Nanobody variants against the MPN domain of VS_0182

The target is the MPN domain of UPF0758 protein VS_0182 from Vibrio atlanticus.

Target sequence: ALTSPSHTKLYLSSILRDRQREAFYILFLDNQNRVIKDEVMFEGTIDAASVYPREVVKRALHHNAAALILAHNHPSGVAEPSQADRRITRRLTDALALVDIRILDHFVVGDGEVISFAERGWI

Starting nanobody, numbered sequentially rather than by an antibody scheme: EVQLVESGGGVVQPGGSLRLSCAASGFTFHDYYMSWVRQAPGKGPEWVSRIDYDGSDTRYADSVKGRFTISRDNSKNTLYLQMNSLRPEDTALYYCARWGAWSADFNSSSQGTLVTVSS

Modelled complex:
Amino acid sequence: ALTSPSHTKLYLSSILRDRQREAFYILFLDNQNRVIKDEVMFEGTIDAASVYPREVVKRALHHNAAALILAHNHPSGVAEPSQADRRITRRLTDALALVDIRILDHFVVGDGEVISFAERGWI
Amino acid sequence: EVQLVESGGGVVQPGGSLRLSCAASGFTFHDYYMSWVRQAPGKGPEWVSRIDYDGSDTRYADSVKGRFTISRDNSKNTLYLQMNSLRPEDTALYYCARWGAWSADFNSSSQGTLVTVSS
């Protein structure tokens, strides 16, 4: 029963893979990297105009989070992150860093595959 | 040392019910979200359900919604999975996992409990 991928990838795949629209999902973590809360933050096309760093910061502070894990799905089934995904991740990383909150990873969920920004060296 | 010990599995006919238990020790149980994961013979693992600290927020894989109920008793450091209306495709090794360590390397070393649904 010791398996790869990680428990978090299995969970995210199960809840995001079959969604018909893009959803931006966040795991809020404490300073020991325990999950405090997980929730959908935004729905619809995920890009710089639809993902609001101010709202992410507000929710992270509300939950007293020390770190976040980001995720979203591609309804097409193709997990490869877009340039827009990379730009949004950088924007959020910068915004959260100003309030001492780390972005540990961003997962992109496709059909049968989950891609990690951290594994790609982008975080 | 973190330990998770699953029990309650067995052989049951389609449409039957089983209740799984997971006894936890070696960590502060009520600080962690907990999950059930299953692995059918010859298949990769599949996430089944998860529950928050006090049981107020539960979530289920689509394949089990309406049939399975996750619960916990923090006073007994025990996680439960009530499985109703069992189907042959529910046949799997079931194991629990705590969900609070980020590392992709955290995997349960538990043996799990086998559920077999057949006539």

Every structure and every effect on binding here is a computed prediction, not a measurement.

The first candidate puts Asp31→Leu into the starting nanobody, where Asp31 lies against target Arg34 and forms a salt bridge with it. Predicted affinity increases relative to the start. Leu31 gives up the salt bridge but still rests on Arg34, so nonpolar contact with the arginine's long side chain may be worth more here than charge pairing. This candidate becomes the baseline.

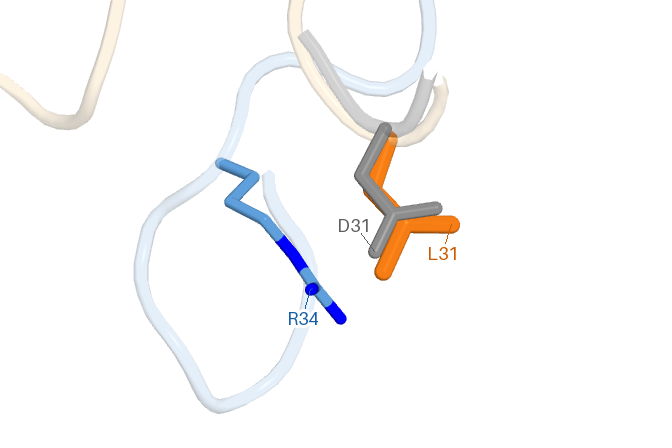
Binder edit Asp31→Leu beside target Arg34, with the old side chain in gray, the new one in orange and the target in blue. In every panel, a dashed line is a polar contact in that particular model; the description keeps to bonds found in a majority of the models.

Arg59→Ser removes a binder arginine that hydrogen-bonds to target Tyr11, Tyr25 and the Asp38 backbone, and pairs with the charge of Asp38. With this edit, modelled binding weakens. Ser59 only grazes target Ile15, and the nanobody shifts position. Serine is probably too short to reach the arginine's polar partners. Arg59 stays.

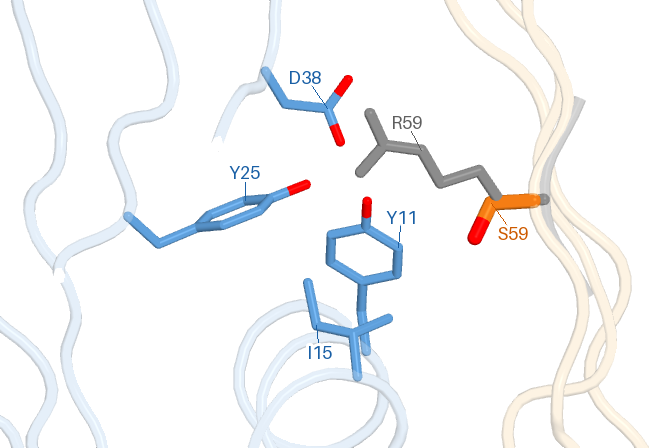
Binder edit Arg59→Ser with target Tyr11, Ile15, Tyr25 and Asp38.

Binder Arg50 leans on target Tyr11 and makes a salt bridge to Asp38. In silico, Arg50→Val should lower affinity for the target. Valine keeps the Tyr11 contact but has no charge to offer Asp38, which is the likely cost. The baseline is unchanged.

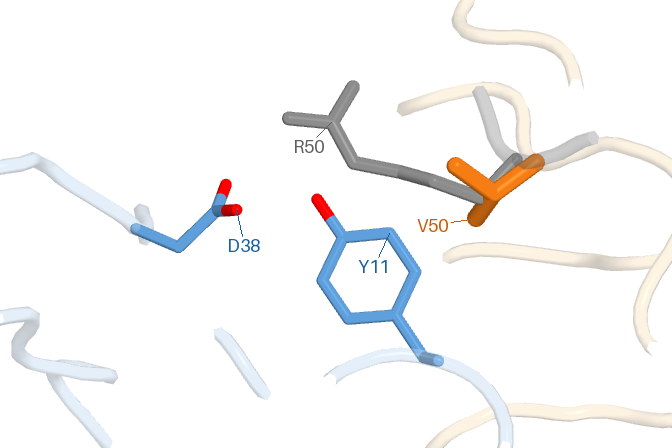
Binder edit Arg50→Val with target Tyr11 and Asp38.

Tyr53→Asp replaces a binder ring that, in the baseline, only brushes target Ile36. The variant's predicted affinity falls far below the baseline's. No reliable bound arrangement emerges, so there are no new contacts to read. One possibility is that another negative charge is poorly tolerated in this loop, where binder Asp57 already sits near target Asp38. The edit is dropped.

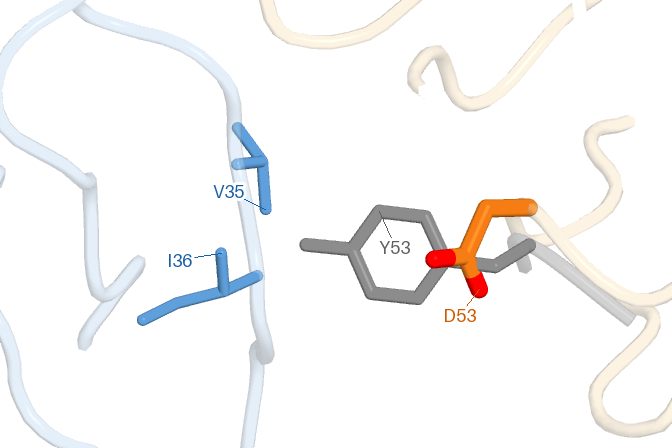
Binder edit Tyr53→Asp with target Val35 and Ile36.

The next edit is Ser35→Asn. Binder Ser35 hydrogen-bonds to target His7 in the starting design but has no consistent contact in the baseline. With asparagine, predicted binding weakens. Binder Asn35 finds no lasting partner either. Elsewhere, binder Ala97 meets target His7 and binder Phe106 meets target Pro5 and Ser6, while binder Trp102 leaves target Ile69. The larger side chain may disturb the fit indirectly, and Ser35 is retained.

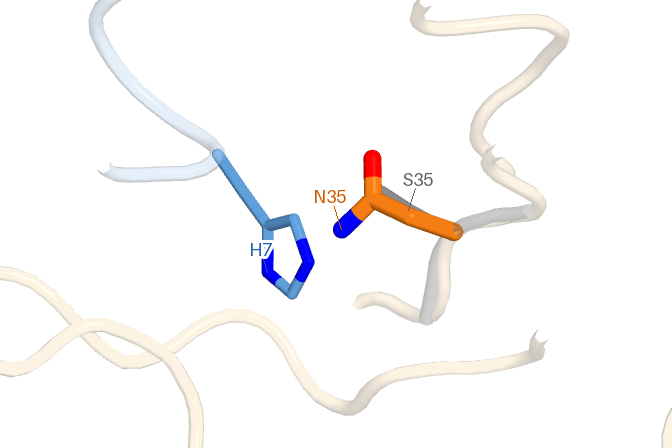
Binder edit Ser35→Asn with target His7.

Arg50→Tyr puts an aromatic ring in place of the binder arginine that contacts target Tyr11 and pairs with Asp38. In silico, this should lower affinity sharply. The nanobody can no longer be placed with confidence. Tyrosine lacks the positive charge, as valine does, and its rigid bulk may also crowd the site. Arg50 remains.

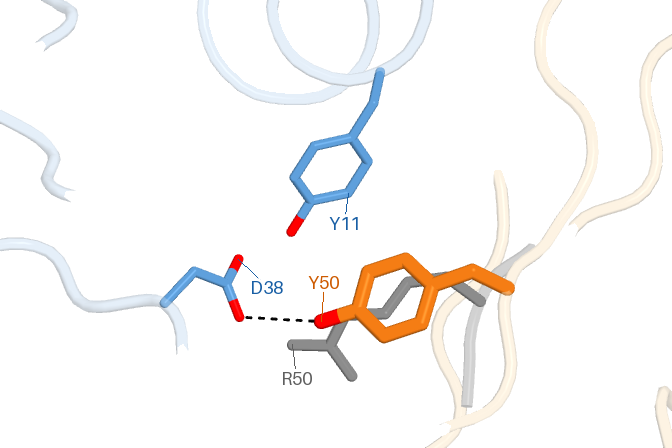
Binder edit Arg50→Tyr with target Tyr11 and Asp38.

Binder Tyr33 lies across target Val35 and Ile36. For the variant Tyr33→Lys, computed affinity is greatly decreased relative to the baseline. The complex is too uncertain to assign contacts, but a flexible, charged chain is plausibly a poor substitute for a ring over these nonpolar residues. The edit is not kept.

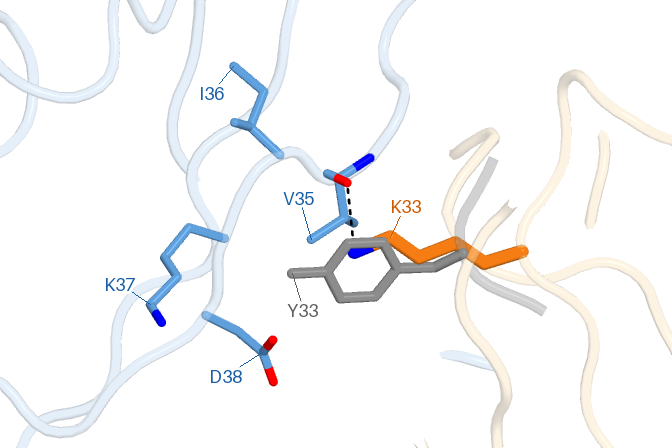
Binder edit Tyr33→Lys with target Val35, Ile36, Lys37 and Asp38.

Leu31→Asn swaps the binder leucine resting on target Arg34 for a polar residue of similar size. With this edit, binding is predicted to weaken. Asn31 still touches Arg34, so the contacts alone do not explain the difference. Both aspartate and asparagine trail leucine, which suggests a preference for a nonpolar side chain. Leu31 is carried forward.

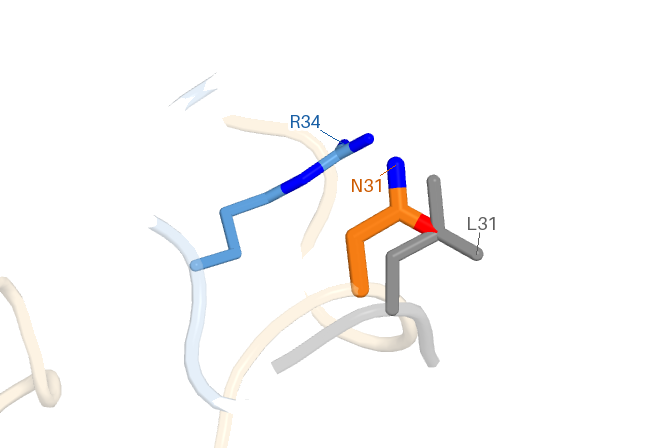
Binder edit Leu31→Asn with target Arg34.

Tyr53→Thr shortens the binder side chain that makes glancing contact with target Ile36. In silico, the edit should raise affinity for the target. Thr53 has no persistent contact, and a backbone hydrogen bond between binder Ala101 and target Asn33 disappears, so the contacts do not account for the gain. A small neutral residue may suit this loop better than a large ring or an acid. The baseline now carries Leu31 and Thr53.

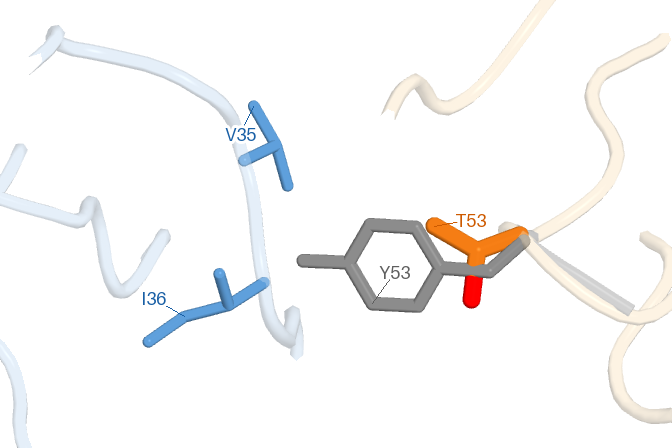
Binder edit Tyr53→Thr with target Val35 and Ile36.

In this baseline, binder Arg59 hydrogen-bonds to target Tyr25. The variant Arg59→Tyr has much lower predicted affinity, and no dependable binding geometry. Taken with the serine result, this suggests that the position needs arginine's flexible reach or its charge, and that a hydroxyl group is not enough. Arg59 is kept.

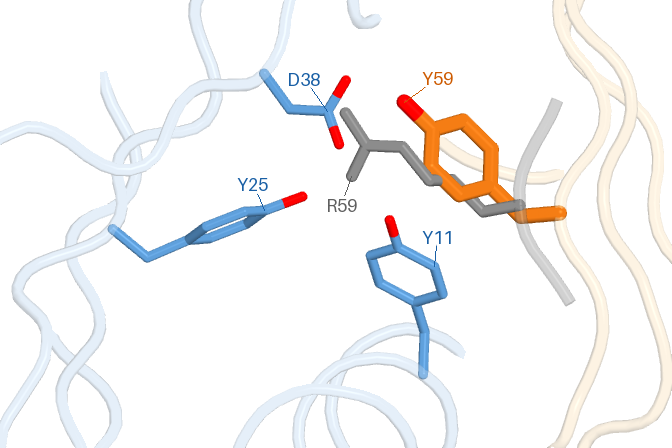
Binder edit Arg59→Tyr with target Tyr11, Tyr25 and Asp38.

Binder Arg50 now hydrogen-bonds to target Tyr11 as well as lying against it and pairing with Asp38. With Arg50→His, modelled binding weakens. His50 keeps only the packing against Tyr11. Binder Ala101 regains its backbone bond to target Asn33, but binder Trp47 loses target Ile15 and binder Arg59 loses target Tyr25. Shorter and mostly neutral, histidine probably cannot satisfy Asp38 any more than valine or tyrosine can. The baseline stands.

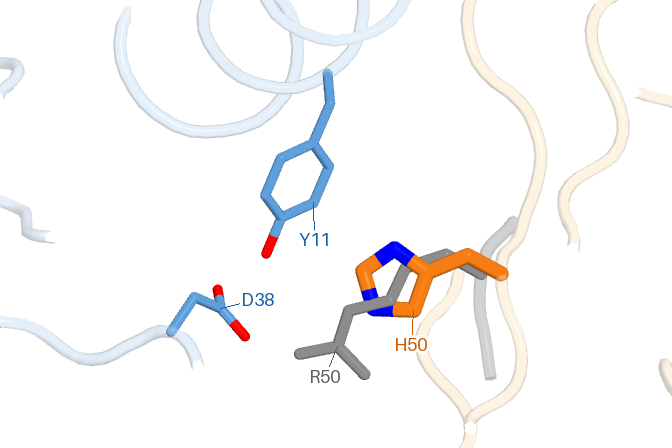
Binder edit Arg50→His with target Tyr11 and Asp38.

Tyr33→Lys returns, this time alongside Thr53. Here binder Tyr33 covers target Val35 and Ile36 and hydrogen-bonds to the Ile36 backbone. In silico, the edit should lower affinity substantially. Lys33 preserves the hydrogen bond but loses the packing, and binder Leu31 comes off target Arg34. New contacts, from binder Gly100 to the target Val35 backbone and from binder Trp102 to target Ser4 and Pro5, do not compensate. The ring's broad surface seems to be what matters, and Tyr33 stays.

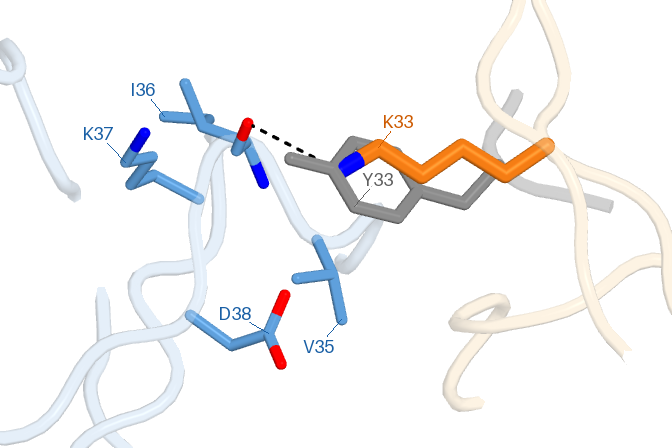
Binder edit Tyr33→Lys shown against target Val35, Ile36, Lys37 and Asp38.

Binder Trp102 sits against the nonpolar target residues Ile69 and Leu104. For the variant Trp102→Leu, predicted affinity is increased relative to the baseline. Leu102 keeps Leu104 and trades Ile69 for target Asn33. Binder Trp99 gains a hydrogen bond to target His7, and the backbone bond between binder Ala101 and target Asn33 returns. The smaller hydrophobic residue may let the whole loop settle more closely. Leu102 joins the baseline.

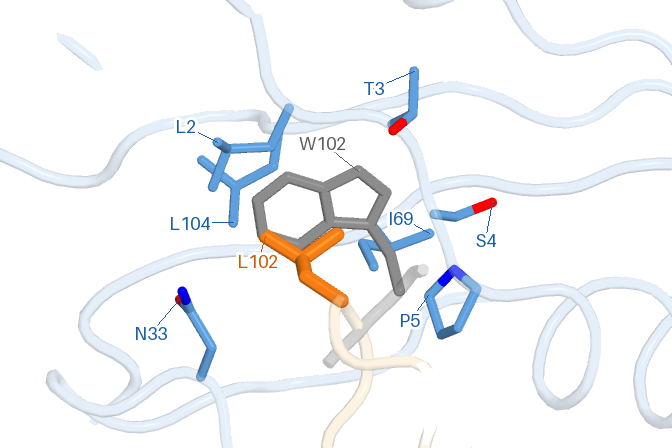
Binder edit Trp102→Leu with target residues including Pro5, Asn33, Ile69 and Leu104.

Binder Ala101 touches target Leu29, and its backbone hydrogen-bonds to target Thr8 and the Asn33 backbone. With Ala101→Met, computed binding weakens. Met101 exchanges all of these for a backbone bond to target Ser4. Binder Tyr33 loses its bond to target Ile36, binder Phe106 reaches target Thr3, and binder Asp62 approaches the like charge of target Asp18. Methionine is probably too large for the space and displaces the loop. Ala101 is retained.

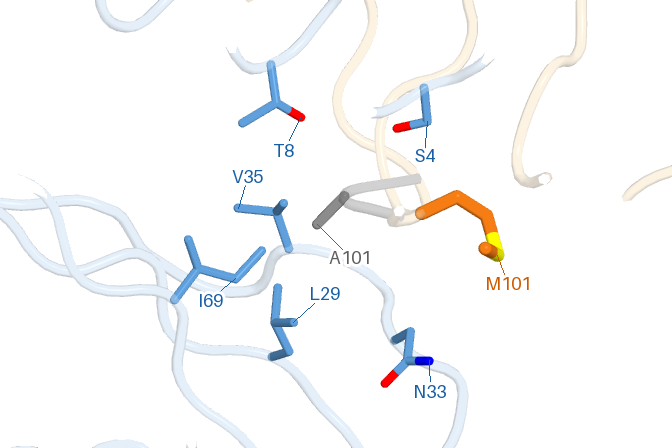
Binder edit Ala101→Met with target residues including Ser4, Thr8, Leu29 and Asn33.

Tyr33→Trp enlarges the binder ring that covers target Val35 and Ile36 and bonds to the Ile36 backbone. In silico, this should leave affinity about the same. Trp33 spreads from Val35 through Asp38 and bonds to the Val35 backbone instead. Binder Ala101 shifts its packing from target Leu29 to Asn33, while binder Trp99 loses its hydrogen bonds to target His7 and Thr8. The gains and losses appear to cancel, and the baseline keeps tyrosine.

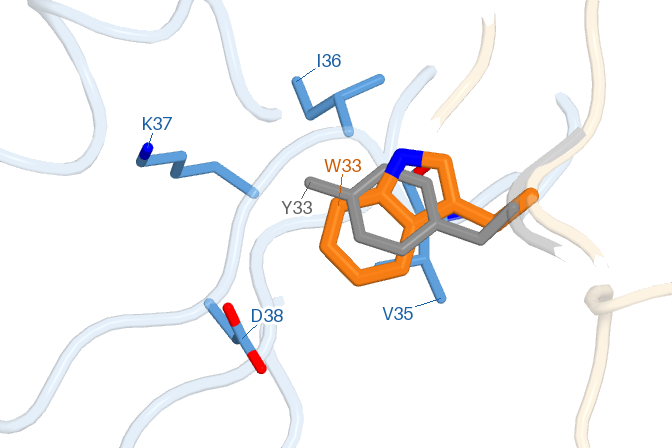
Binder edit Tyr33→Trp with target Val35, Ile36, Lys37 and Asp38.

Binder Gly100 makes only faint contact with target Asn33. The variant Gly100→Arg roughly matches the baseline in predicted affinity. Arg100 skims target Thr8 and Asn33, and binder Tyr33 loses its hydrogen bond to target Ile36. The long side chain seems to find room but no useful partner. Gly100 remains.

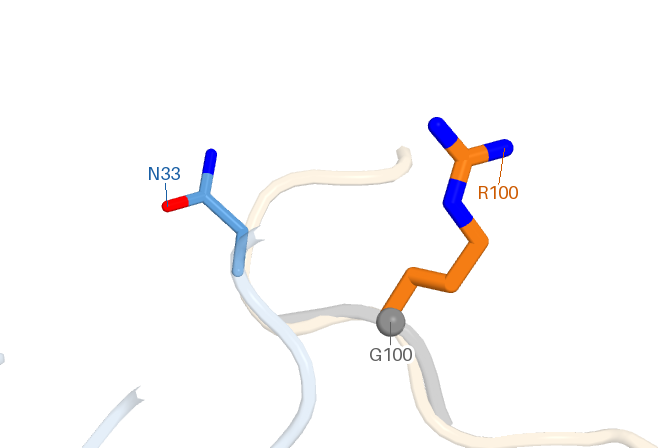
Binder edit Gly100→Arg with target Asn33.

Tyr33→Asn puts a small amide in place of the binder ring that lies on target Val35 and Ile36 and bonds to the Ile36 backbone. With this edit, predicted binding weakens greatly. The asparagine scarcely reaches Val35. Since lysine also fares badly and tryptophan is tolerated, the likely requirement is a large aromatic face. The edit is dropped.

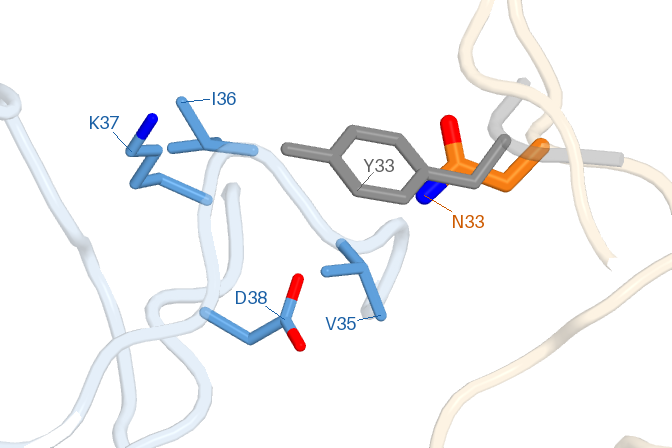
Binder edit Tyr33→Asn with target Val35, Ile36, Lys37 and Asp38.

The best design overall combines Asp31→Leu, Tyr53→Thr and Trp102→Leu. It is predicted to bind far better than the start, and its interface is modelled with confidence.

Final sequence: EVQLVESGGGVVQPGGSLRLSCAASGFTFHLYYMSWVRQAPGKGPEWVSRIDTDGSDTRYADSVKGRFTISRDNSKNTLYLQMNSLRPEDTALYYCARWGALSADFNSSSQGTLVTVSS

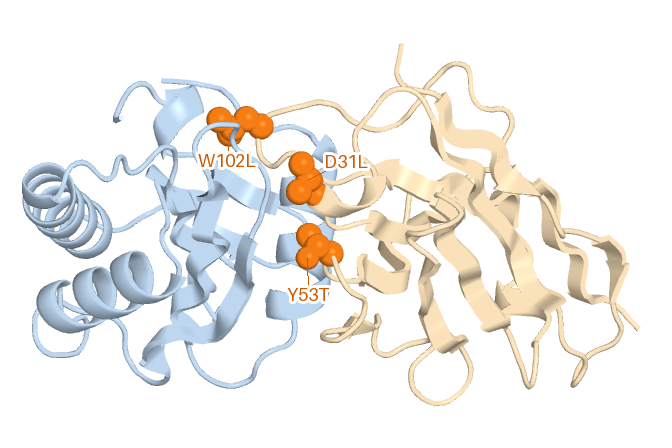
The whole final complex, with the target in pale blue, the binder in pale orange and the side chains that differ from the start as orange spheres.

The predictions favor a binder that covers the target stretch from Arg34 to Asp38 with nonpolar surface at one end and positive charge at the other. That means leucine at binder position 31 against Arg34, tyrosine or tryptophan at 33 over Val35 and Ile36, and arginine at 50 to engage Asp38 and nearby Tyr11. Arginine is also preferred at binder position 59, although it has no steady contact in the final model. Binder Tyr32 on target Arg34 and binder Asp57 paired with target Lys37 complete this region, though neither is varied.

On the target's helix, binder Trp47 covers Leu10, Tyr11, Ser14 and Ile15, while binder Trp99 spans His7, Thr8 and Tyr11 and reaches the strand residues Leu27 and Val35. Binder Pro45 and Phe106 add contact with target Leu10. The roles of these binder residues rest on the modelled structure alone. Among the edited positions, the predictions favor compact side chains: serine at 35 by target His7, alanine at 101 by target Leu29, leucine at 102 by target Leu104, and a neutral threonine at 53. They disfavor lysine or asparagine at binder position 33, a polar residue at 31, an acid at 53, added bulk at 35 or 101, and the loss of arginine at 50 or 59.